# Reading a minibinder's interface with a Flavobacteriales phosphatase

The target is a protein-tyrosine-phosphatase from Flavobacteriales: MTTPSYKILTVCLGNICRSPIAHGLVEHHANSMGITVEVDSAGTIGAHSGNAPDSRSIEIMARHGIDISNQKSRKFKLDDFGYYDLILVMDRSNYEDVVSLARDEDEVSRVKMVISDQDVPDPYYGEADGFKLVYDMLNREIPVWLGGLGR

The starting design is a helical minibinder of 79 residues: QESIEEFMSARNSPAGRRAFKYIRALLDQAAKVKTREEAEEVREDLRILLNYQLRRGVIDEETRRFFLRRLEEILRKQQ

Folding the sequences together gives this model.
């Protein structure tokens, strides 16, 4: 008899930079910790649907031995509220956009910022923080989330 | 009317160029919509993207208005 998997969705704007890194880190750390999870990622817009992650996200993850190149971007959909136990968003704008689609307080309660009082900066536009900063922030926070499952 | 390429070349900053690539991907999707539902989805996506870029200072309000107007022109041709 297998233990039911905990279901996690990671969400950013385009599902090519930040949420693919978070997705790969959930898989990586859950495996290392012996935790059974099901994970996917999505964007608040669908402009990149079907595309692999940004090559810069693939590169930073590969430097840490994690292959995310087979991921495909997609838009967040209403059925995701019913399927995922935890919806981790990267910034406050992502949070506001996802909760605006929520139909009740239960669905709102599933949506959490990955860092409760801080945005994970969007590296797409060439901000100073870059993809390494995004990786470091997510790599620090995701094990904390995984360690809290089942509590 | 000013073409998308003319508008973008007049605003040739590194952040602007990446923003325009993102916007262009949505406009390409708009040109391919087949249904009213698809059209509304692309409208929502572009509004979300442009507001996101505006809040971060990557684009200005003139740019936001330009691309919202251009989107409607593209969608009107799909009717």
């Amino acid at each position: 008899m297998t233990t039911p998997s905990y279901k996690i969705l990671t969400v950013c704007l385009g599902n090519i930079c930040r949420s693919p890194i978070a997705h790969g880190l959930v898989e990586h750390h859950a495996n290392s910790m012996g935790i059974t999870v099901e994970v996917d990622s999505a964007g608040t817009i669908g402009a990149h649907s079907g595309n692999a992650p940004d090559s810069r996200s693939i590169e930073i993850m590969a430097r840490h031995g994690i292959d995310i190149s087979n991921q495909k971007s997609r838009k967040f959909k209403l059925d995701d509220f019913g399927y995922y136990d935890l919806i981790l968003v990267m910034d406050r704008s992502n949070y506001e956009d996802v909760v605006s689609l929520a139909r009740d307080e239960d669905e709102v309660s599933r949506v959490k910022m990955v860092i409760s009082d801080q945005d994970v900066p969007d590296p797409y536009y060439g901000e100073a923080d870059g993809f390494k900063l995004v990786y470091d922030m997510l790599n620090r926070e995701i094990p904390v989330w995984l360690g809290g499952l089942g509590r | 009317q000013e073409s998308i390429e003319e508008f973008m070349s007049a605003r040739n900053s590194p952040a602007g160029r990446r923003a325009f690539k993102y916007i262009r991907a949505l406009l390409d999707q708009a040109a391919k919509v087949k249904t009213r539902e698809e059209a509304e989805e692309v409208r929502e996506d572009l509004r979300i993207l442009l507001n996101y870029q505006l809040r971060r200072g990557v684009i200005d309000e003139e740019t936001r208005r330009f691309f919202l107007r251009r989107l409607e022109e593209i969608l009107r041709k799909q009717q």

The site on the target includes a loop running from T44 to H48, the nearby L13 and K75, a polar stretch from D91 to D97, and D122 with the tyrosines Y124 and Y125. The binder faces it with helices 2 and 3.

All structures and binding effects here are computational predictions, with no experimental measurements behind them. Each step makes substitutions in the binder and is compared with the parent, the best design so far.

## Step 1: Y52->Q

Can glutamine stand in for this helix 3 tyrosine?

Prediction: The modelled interface deteriorates sharply. In the parent, Y52 packs against target L13, D91, S93 and D122 and hydrogen-bonds to target R18 and D91. The variant has no reliable pose, which suggests that glutamine's amide cannot replace the ring's bulk and the hydroxyl's reach.

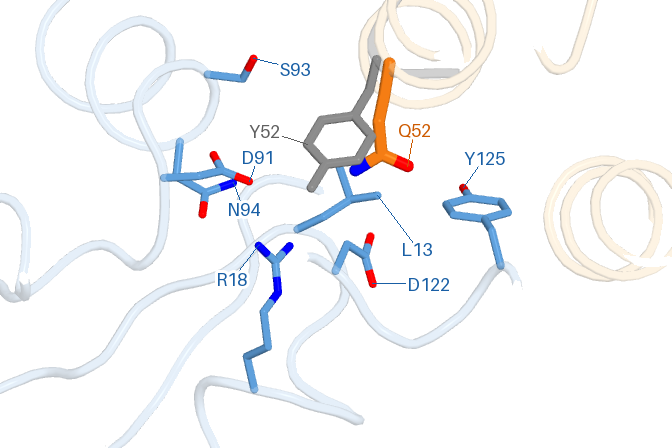
Y52->Q overlaid on the parent's pose near L13, R18, D91 and D122, with the old side chain gray, the new one orange and target residues blue. These views use one predicted model apiece and draw its polar contacts as dashes; the text goes by what most predictions agree on, which may be fewer bonds.

## Step 2: Q53->K

What does a positive charge do one position along?

Prediction: The variant ranks lower. Q53 hydrogen-bonds to target Y125 and packs against it, whereas lysine only grazes it. The neutral amide seems the better partner for this tyrosine.

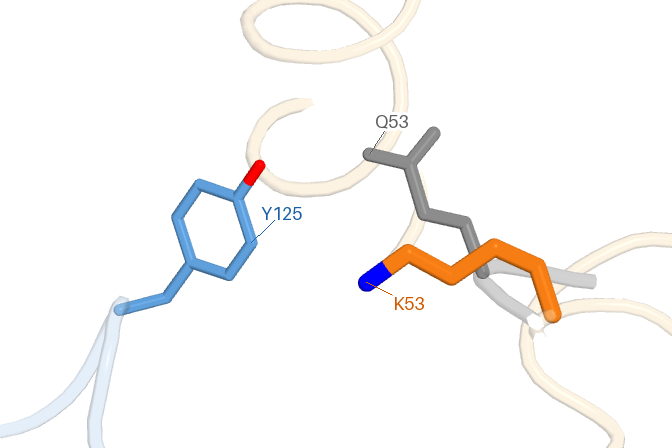
Q53->K beside target Y125.

## Step 3: A25->L and E61->R

How does a larger side chain on helix 2 fare alongside a charge reversal on helix 4?

Prediction: The modelled interface improves, and this variant becomes the parent. A25 just brushes target A47, while leucine lightly touches H48 as well. Position 61 has no lasting target contact with either residue. Extra nonpolar cover for the loop may help, but the contacts change little and neither substitution is tested alone.

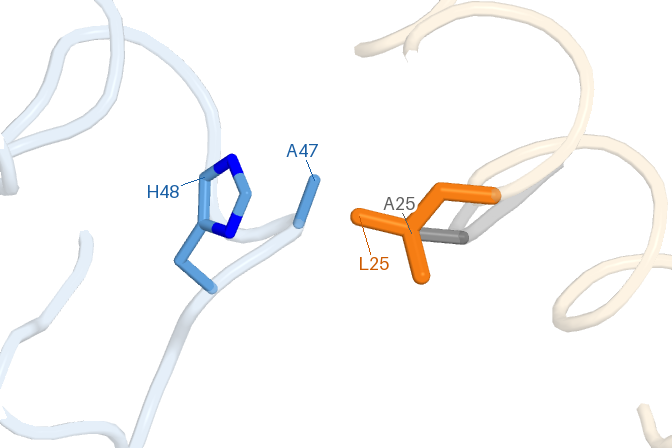
A25->L next to target A47 and H48.

## Step 4: A19->M and Q29->H

What happens with methionine and histidine on helix 2?

Prediction: The pair is expected to reduce affinity. M19 packs against target Y125, which alanine hardly reaches. H29 rests on target A47 but lacks the glutamine's hydrogen bond to that residue's backbone. The lost bond may outweigh the added packing, though the two effects are not separated.

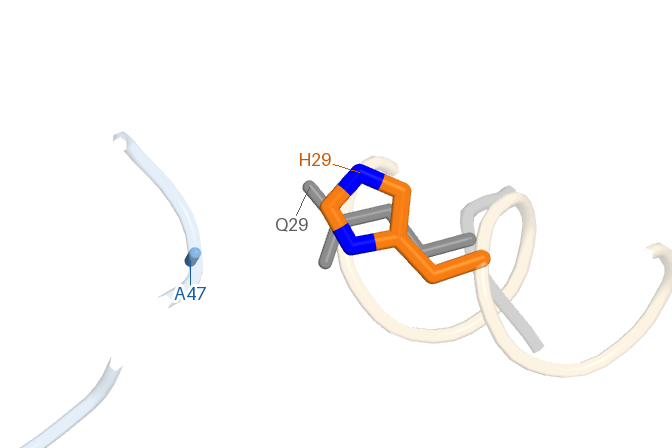
Q29->H beside target A47.

## Step 5: L26->W and Q29->M

Does the target loop suit larger hydrophobic neighbours?

Prediction: The variant scores far below the parent. W26 extends leucine's packing on target A47 to I45, while M29 packs on A47 without the backbone hydrogen bond. Binder Y22 also loses its packing on target L13, and binder R56 on target Y125. The bulky indole may displace the binder, compounding the loss of the polar contact.

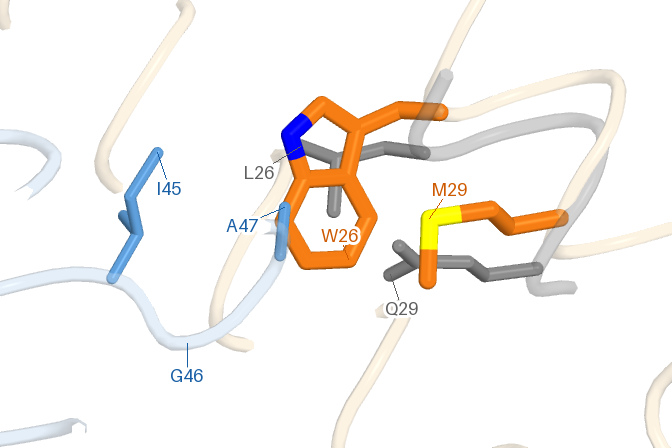
L26->W and Q29->M along target I45, G46 and A47.

## Step 6: A15->W and R56->N

What follows from enlarging position 15 while shortening position 56?

Prediction: The ranking is essentially unchanged, so the parent stays. W15 packs on target Y125, which alanine only skims. N56 gives up arginine's packing on that same tyrosine and just touches target S93. Gain and loss may cancel, or both may be small.

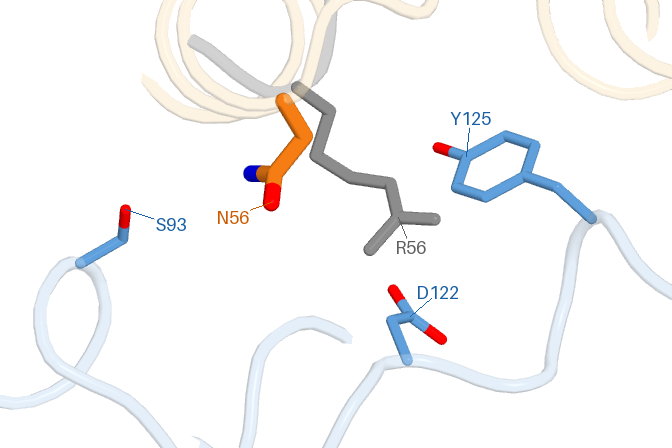
R56->N near target S93, D122 and Y125.

## Step 7: E41->A and Y52->K

How does helix 3 respond to alanine and lysine at these positions?

Prediction: The modelled interaction gets much weaker. No dependable pose emerges, so the new contacts cannot be read. The pair removes E41's salt bridge to target K75 and the tyrosine wedged among target L13, S93 and D122. Given step 1, losing Y52 could be enough to explain it.

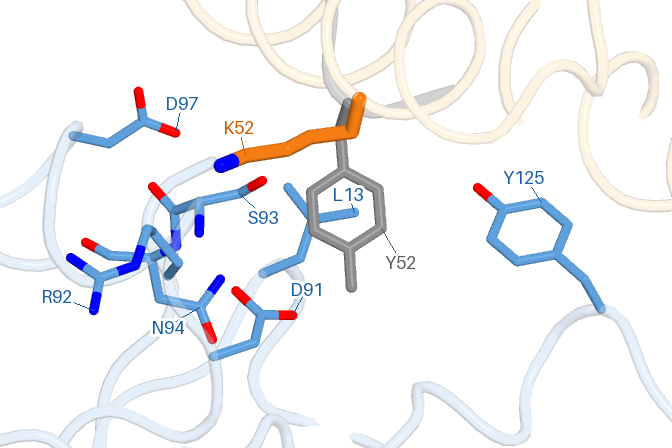
Y52->K laid onto the parent's pose near target L13, D91, S93 and Y125.

## Step 8: K77->A

Does trimming a lysine on helix 4 matter?

Prediction: The variant scores level with the parent and is not kept. Neither residue makes a stable contact with the target, consistent with a position outside the interface.

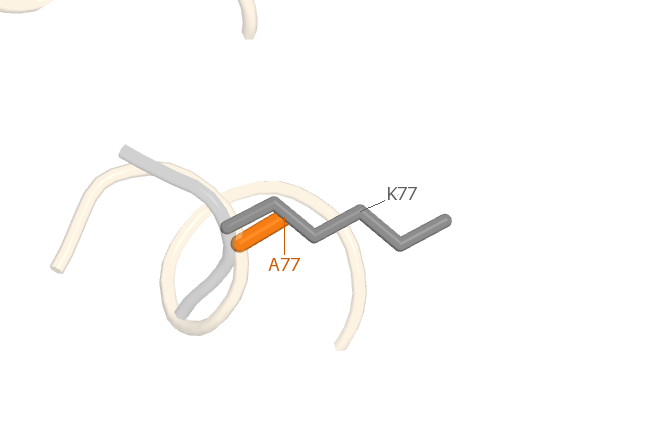
K77->A, with no target residue near enough to draw.

## Step 9: E41->D and D45->L

What if one helix 3 acid is shortened and another becomes hydrophobic?

Prediction: This design ranks far lower. Its pose is too uncertain to interpret. In the parent, both acids form salt bridges with target K75, and D45 also packs on target I45 and hydrogen-bonds to the backbone of G46. Leucine can make neither polar interaction, a plausible cause, although the shorter acid at 41 may contribute.

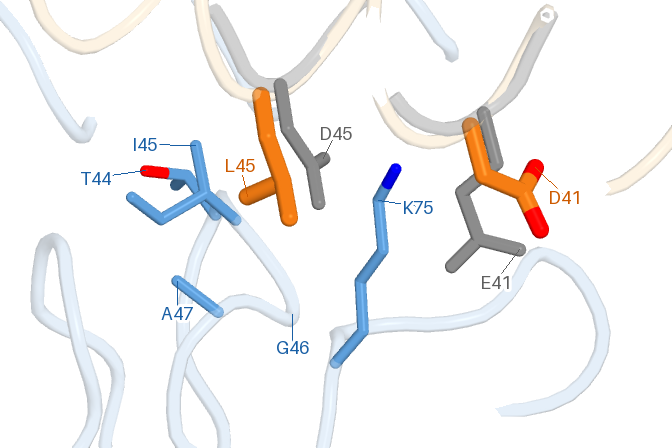
E41->D and D45->L overlaid on the parent's pose by target I45, G46 and K75.

## Step 10: R18->E and Q53->W

How do an acid and an indole fare beside the target's tyrosine pair?

Prediction: The modelled interface deteriorates. Binder R18 packs on target Y124 and Y125 and hydrogen-bonds with Y124, despite lying near the like-charged target R56. Glutamate removes that charge conflict but keeps only the Y125 packing. W53 scarcely meets Y125 and loses glutamine's hydrogen bond.

Other contacts shift too: binder Y22 leaves target Y124, and binder R56 trades target Y125 for D91 and S93. A looser hold on the tyrosine pair probably costs more than the new contacts return.

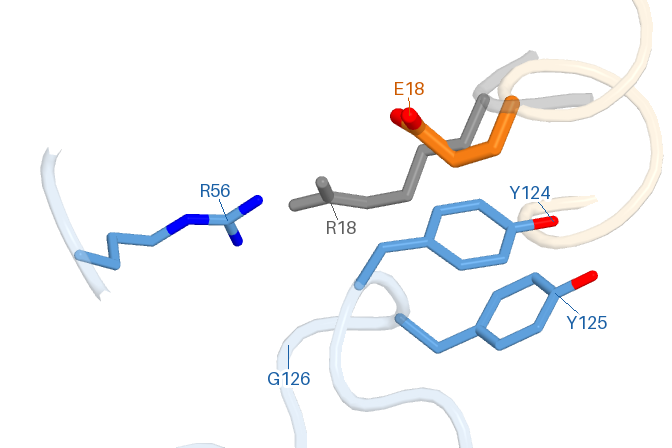
Binder R18->E near target R56, Y124, Y125 and G126.

## Step 11: A10->L and G16->H

Do larger residues on helix 1 and early in helix 2 make a difference?

Prediction: The modelled interaction holds about steady, and the parent is retained. Neither position engages the target consistently, before or after.

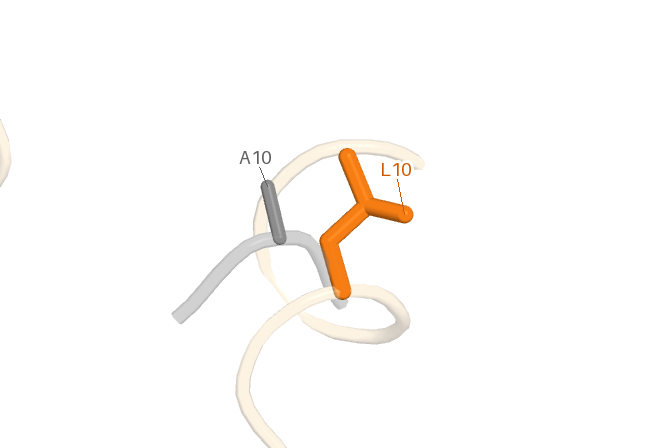
A10->L, with no target residue within drawing range.

## Step 12: E44->R

What does reversing this helix 3 charge do?

Prediction: Expected affinity stays much the same, and the substitution is not carried forward. E44 forms a salt bridge with target K75; arginine instead hydrogen-bonds to target S100 and packs on L101. These new partners may compensate, and binder E41 and D45 remain available to K75.

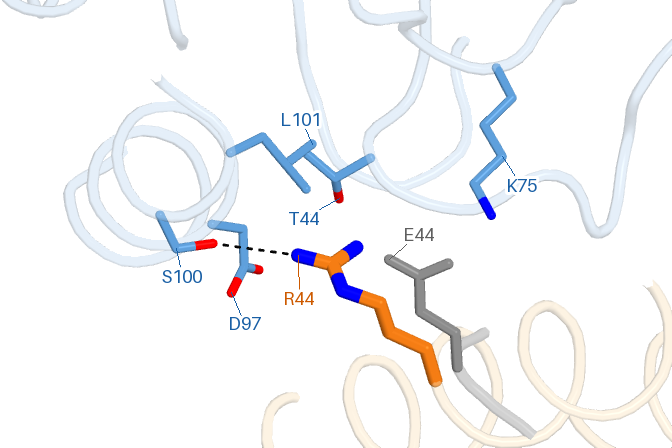
E44->R among target K75, D97, S100 and L101.

## Step 13: A19->L and Y52->K

How does lysine at 52 behave when paired with leucine at 19?

Prediction: The design scores well below the parent, a large drop. L19, like alanine, makes only glancing contact with target Y125. K52 forms a salt bridge with target D91, but sits near the positive target R18 and loses the tyrosine's packing. As in steps 1 and 7, a flexible polar chain appears to be a poor replacement for the ring.

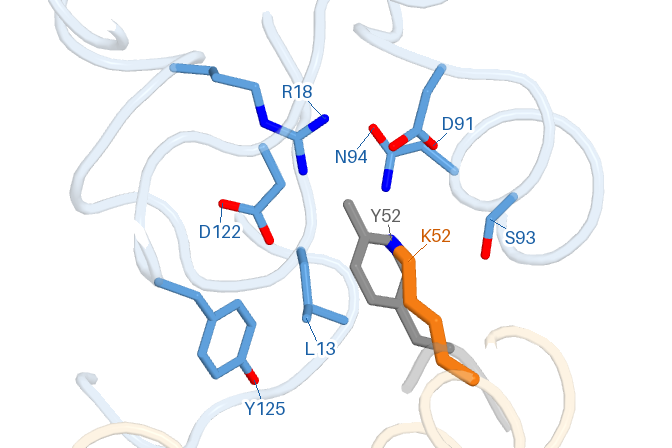
Y52->K among target L13, R18, D91, S93 and D122.

## Step 14: R55->K

Are the two basic residues interchangeable here?

Prediction: The two designs rank about equally, so arginine stays. R55 packs and hydrogen-bonds with target S93 and forms a salt bridge to D97. Lysine pairs with target E96 instead. This acidic patch seems to offer a positive side chain alternative partners.

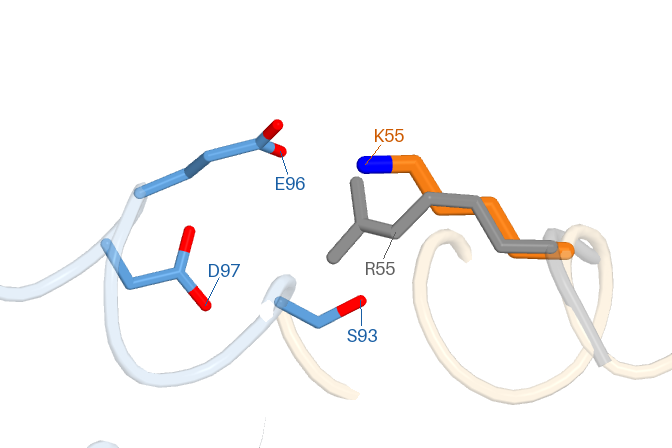
R55->K beside target S93, E96 and D97.

## Step 15: E41->Q and D45->Q

Can neutral amides take over from these acids?

Prediction: A large reduction in affinity is expected. The model finds no trustworthy pose. Glutamine can hydrogen-bond but cannot form the parent's salt bridges to target K75, and at 45 its extra length may fit poorly against the target G46 backbone.

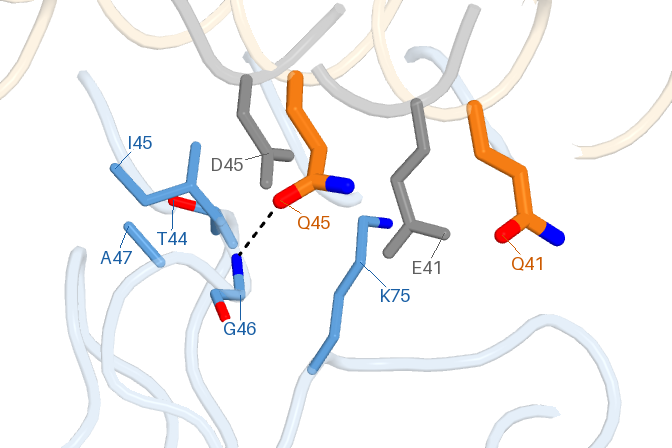
E41->Q and D45->Q laid onto the parent's pose near target I45, G46 and K75.

## Step 16: A15->M and E41->P

What comes of methionine on helix 2 and proline on helix 3?

Prediction: The variant is on a par with the parent, which stays in place. M15 touches target Y125 as lightly as alanine does. P41 loses the salt bridge and only brushes target K75, while binder R56 moves from target Y125 to a salt bridge with D91. E41 thus looks dispensable, pointing to D45 as the likelier cause in steps 9 and 15, although D45 is never changed alone.

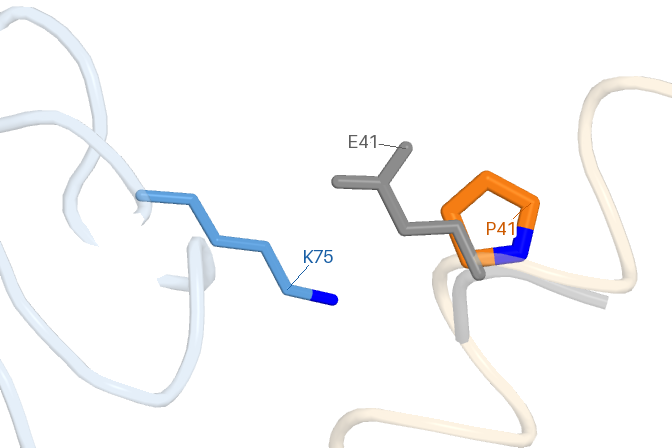
E41->P next to target K75.

## Step 17: K21->M and L25->I

How does helix 2 take a methionine and a differently branched side chain?

Prediction: The modelled interface shows no real change, and neither substitution is kept. Lysine and methionine at 21 both skim target Y124. I25 packs on target A47, where leucine lightly touches A47 and H48. Either branched residue seems acceptable.

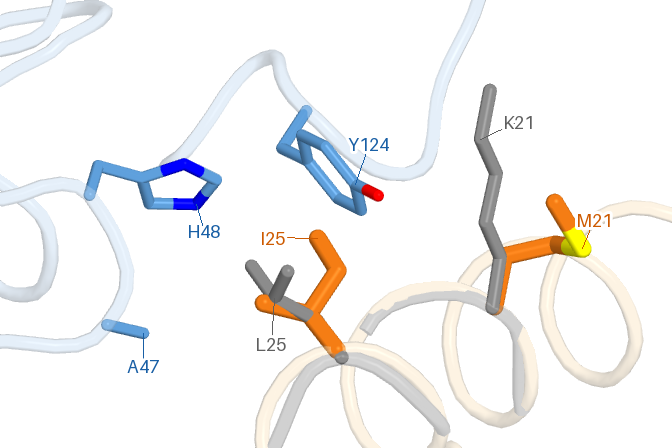
K21->M and L25->I near target A47, H48 and Y124.

## Step 18: R56->L

What happens when this helix 3 arginine becomes leucine?

Prediction: The modelled interaction gets stronger, and the variant becomes the parent. Both side chains pack on target Y125. Elsewhere, binder E41 gains packing on target K75, and binder R55 loses its salt bridge to target D97. Leucine may cover the ring without the cost of partly burying a charge. Asparagine, tried with A15->W, also removes the charge but loses the packing and brings no gain.

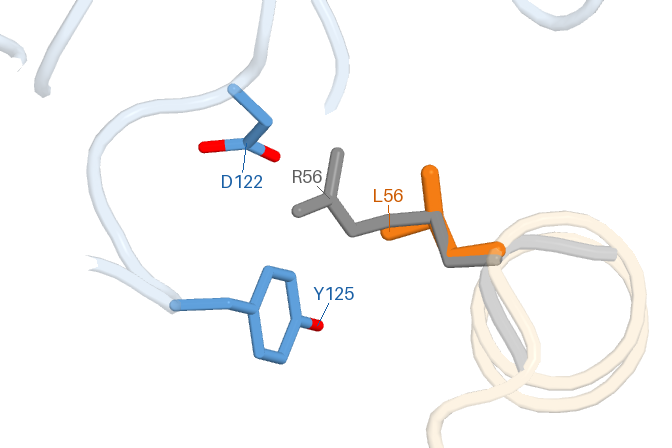
R56->L beside target D122 and Y125.

## The resulting design

The best design overall carries A25->L, E61->R and R56->L: QESIEEFMSARNSPAGRRAFKYIRLLLDQAAKVKTREEAEEVREDLRILLNYQLRLGVIDRETRRFFLRRLEEILRKQQ

It ranks far higher than the starting design, and its interface is predicted with confidence.

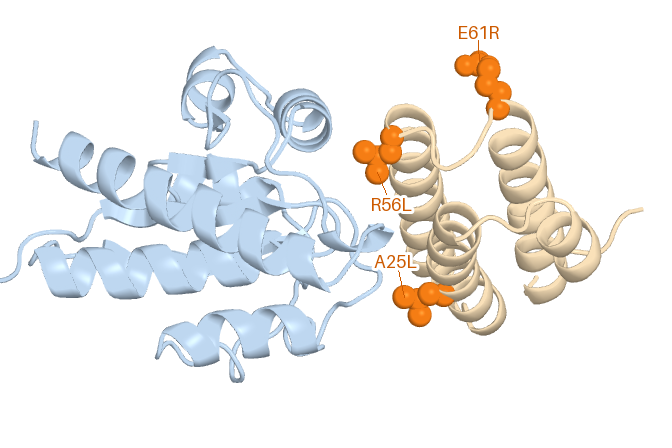
The final complex, with the target pale blue, the binder pale orange and the side chains that differ from the start as orange spheres.

## What this target wants from a binder

The predictions favor tyrosine at binder position 52, packing on target L13, S93 and D122 while hydrogen-bonding to target R18, D91 and D122. They also favor aspartate at 45, where it meets both target K75 and the G46 backbone. Every variant that replaces either residue ranks far lower.

Along the target's I45 to H48 loop, the preferred arrangement is hydrophobic packing from binder Y22, L25, L26, I48 and L49, with Q29 bonding to the backbone of target A47. Of these, Y22, I48 and L49 are never varied, so their roles are read from contacts alone. Around target Y124 and Y125, the models favor binder R18, a hydrogen-bonding glutamine at 53 and a nonpolar leucine at 56, next to V58.

Binder positions 41, 44 and 55 appear more flexible, as do those away from the target. The predictions argue against replacing the Y52 ring with a flexible polar chain, removing the acid at 45, putting lysine at 53, or trading the hydrogen bonds of Q29 and Q53 for extra bulk.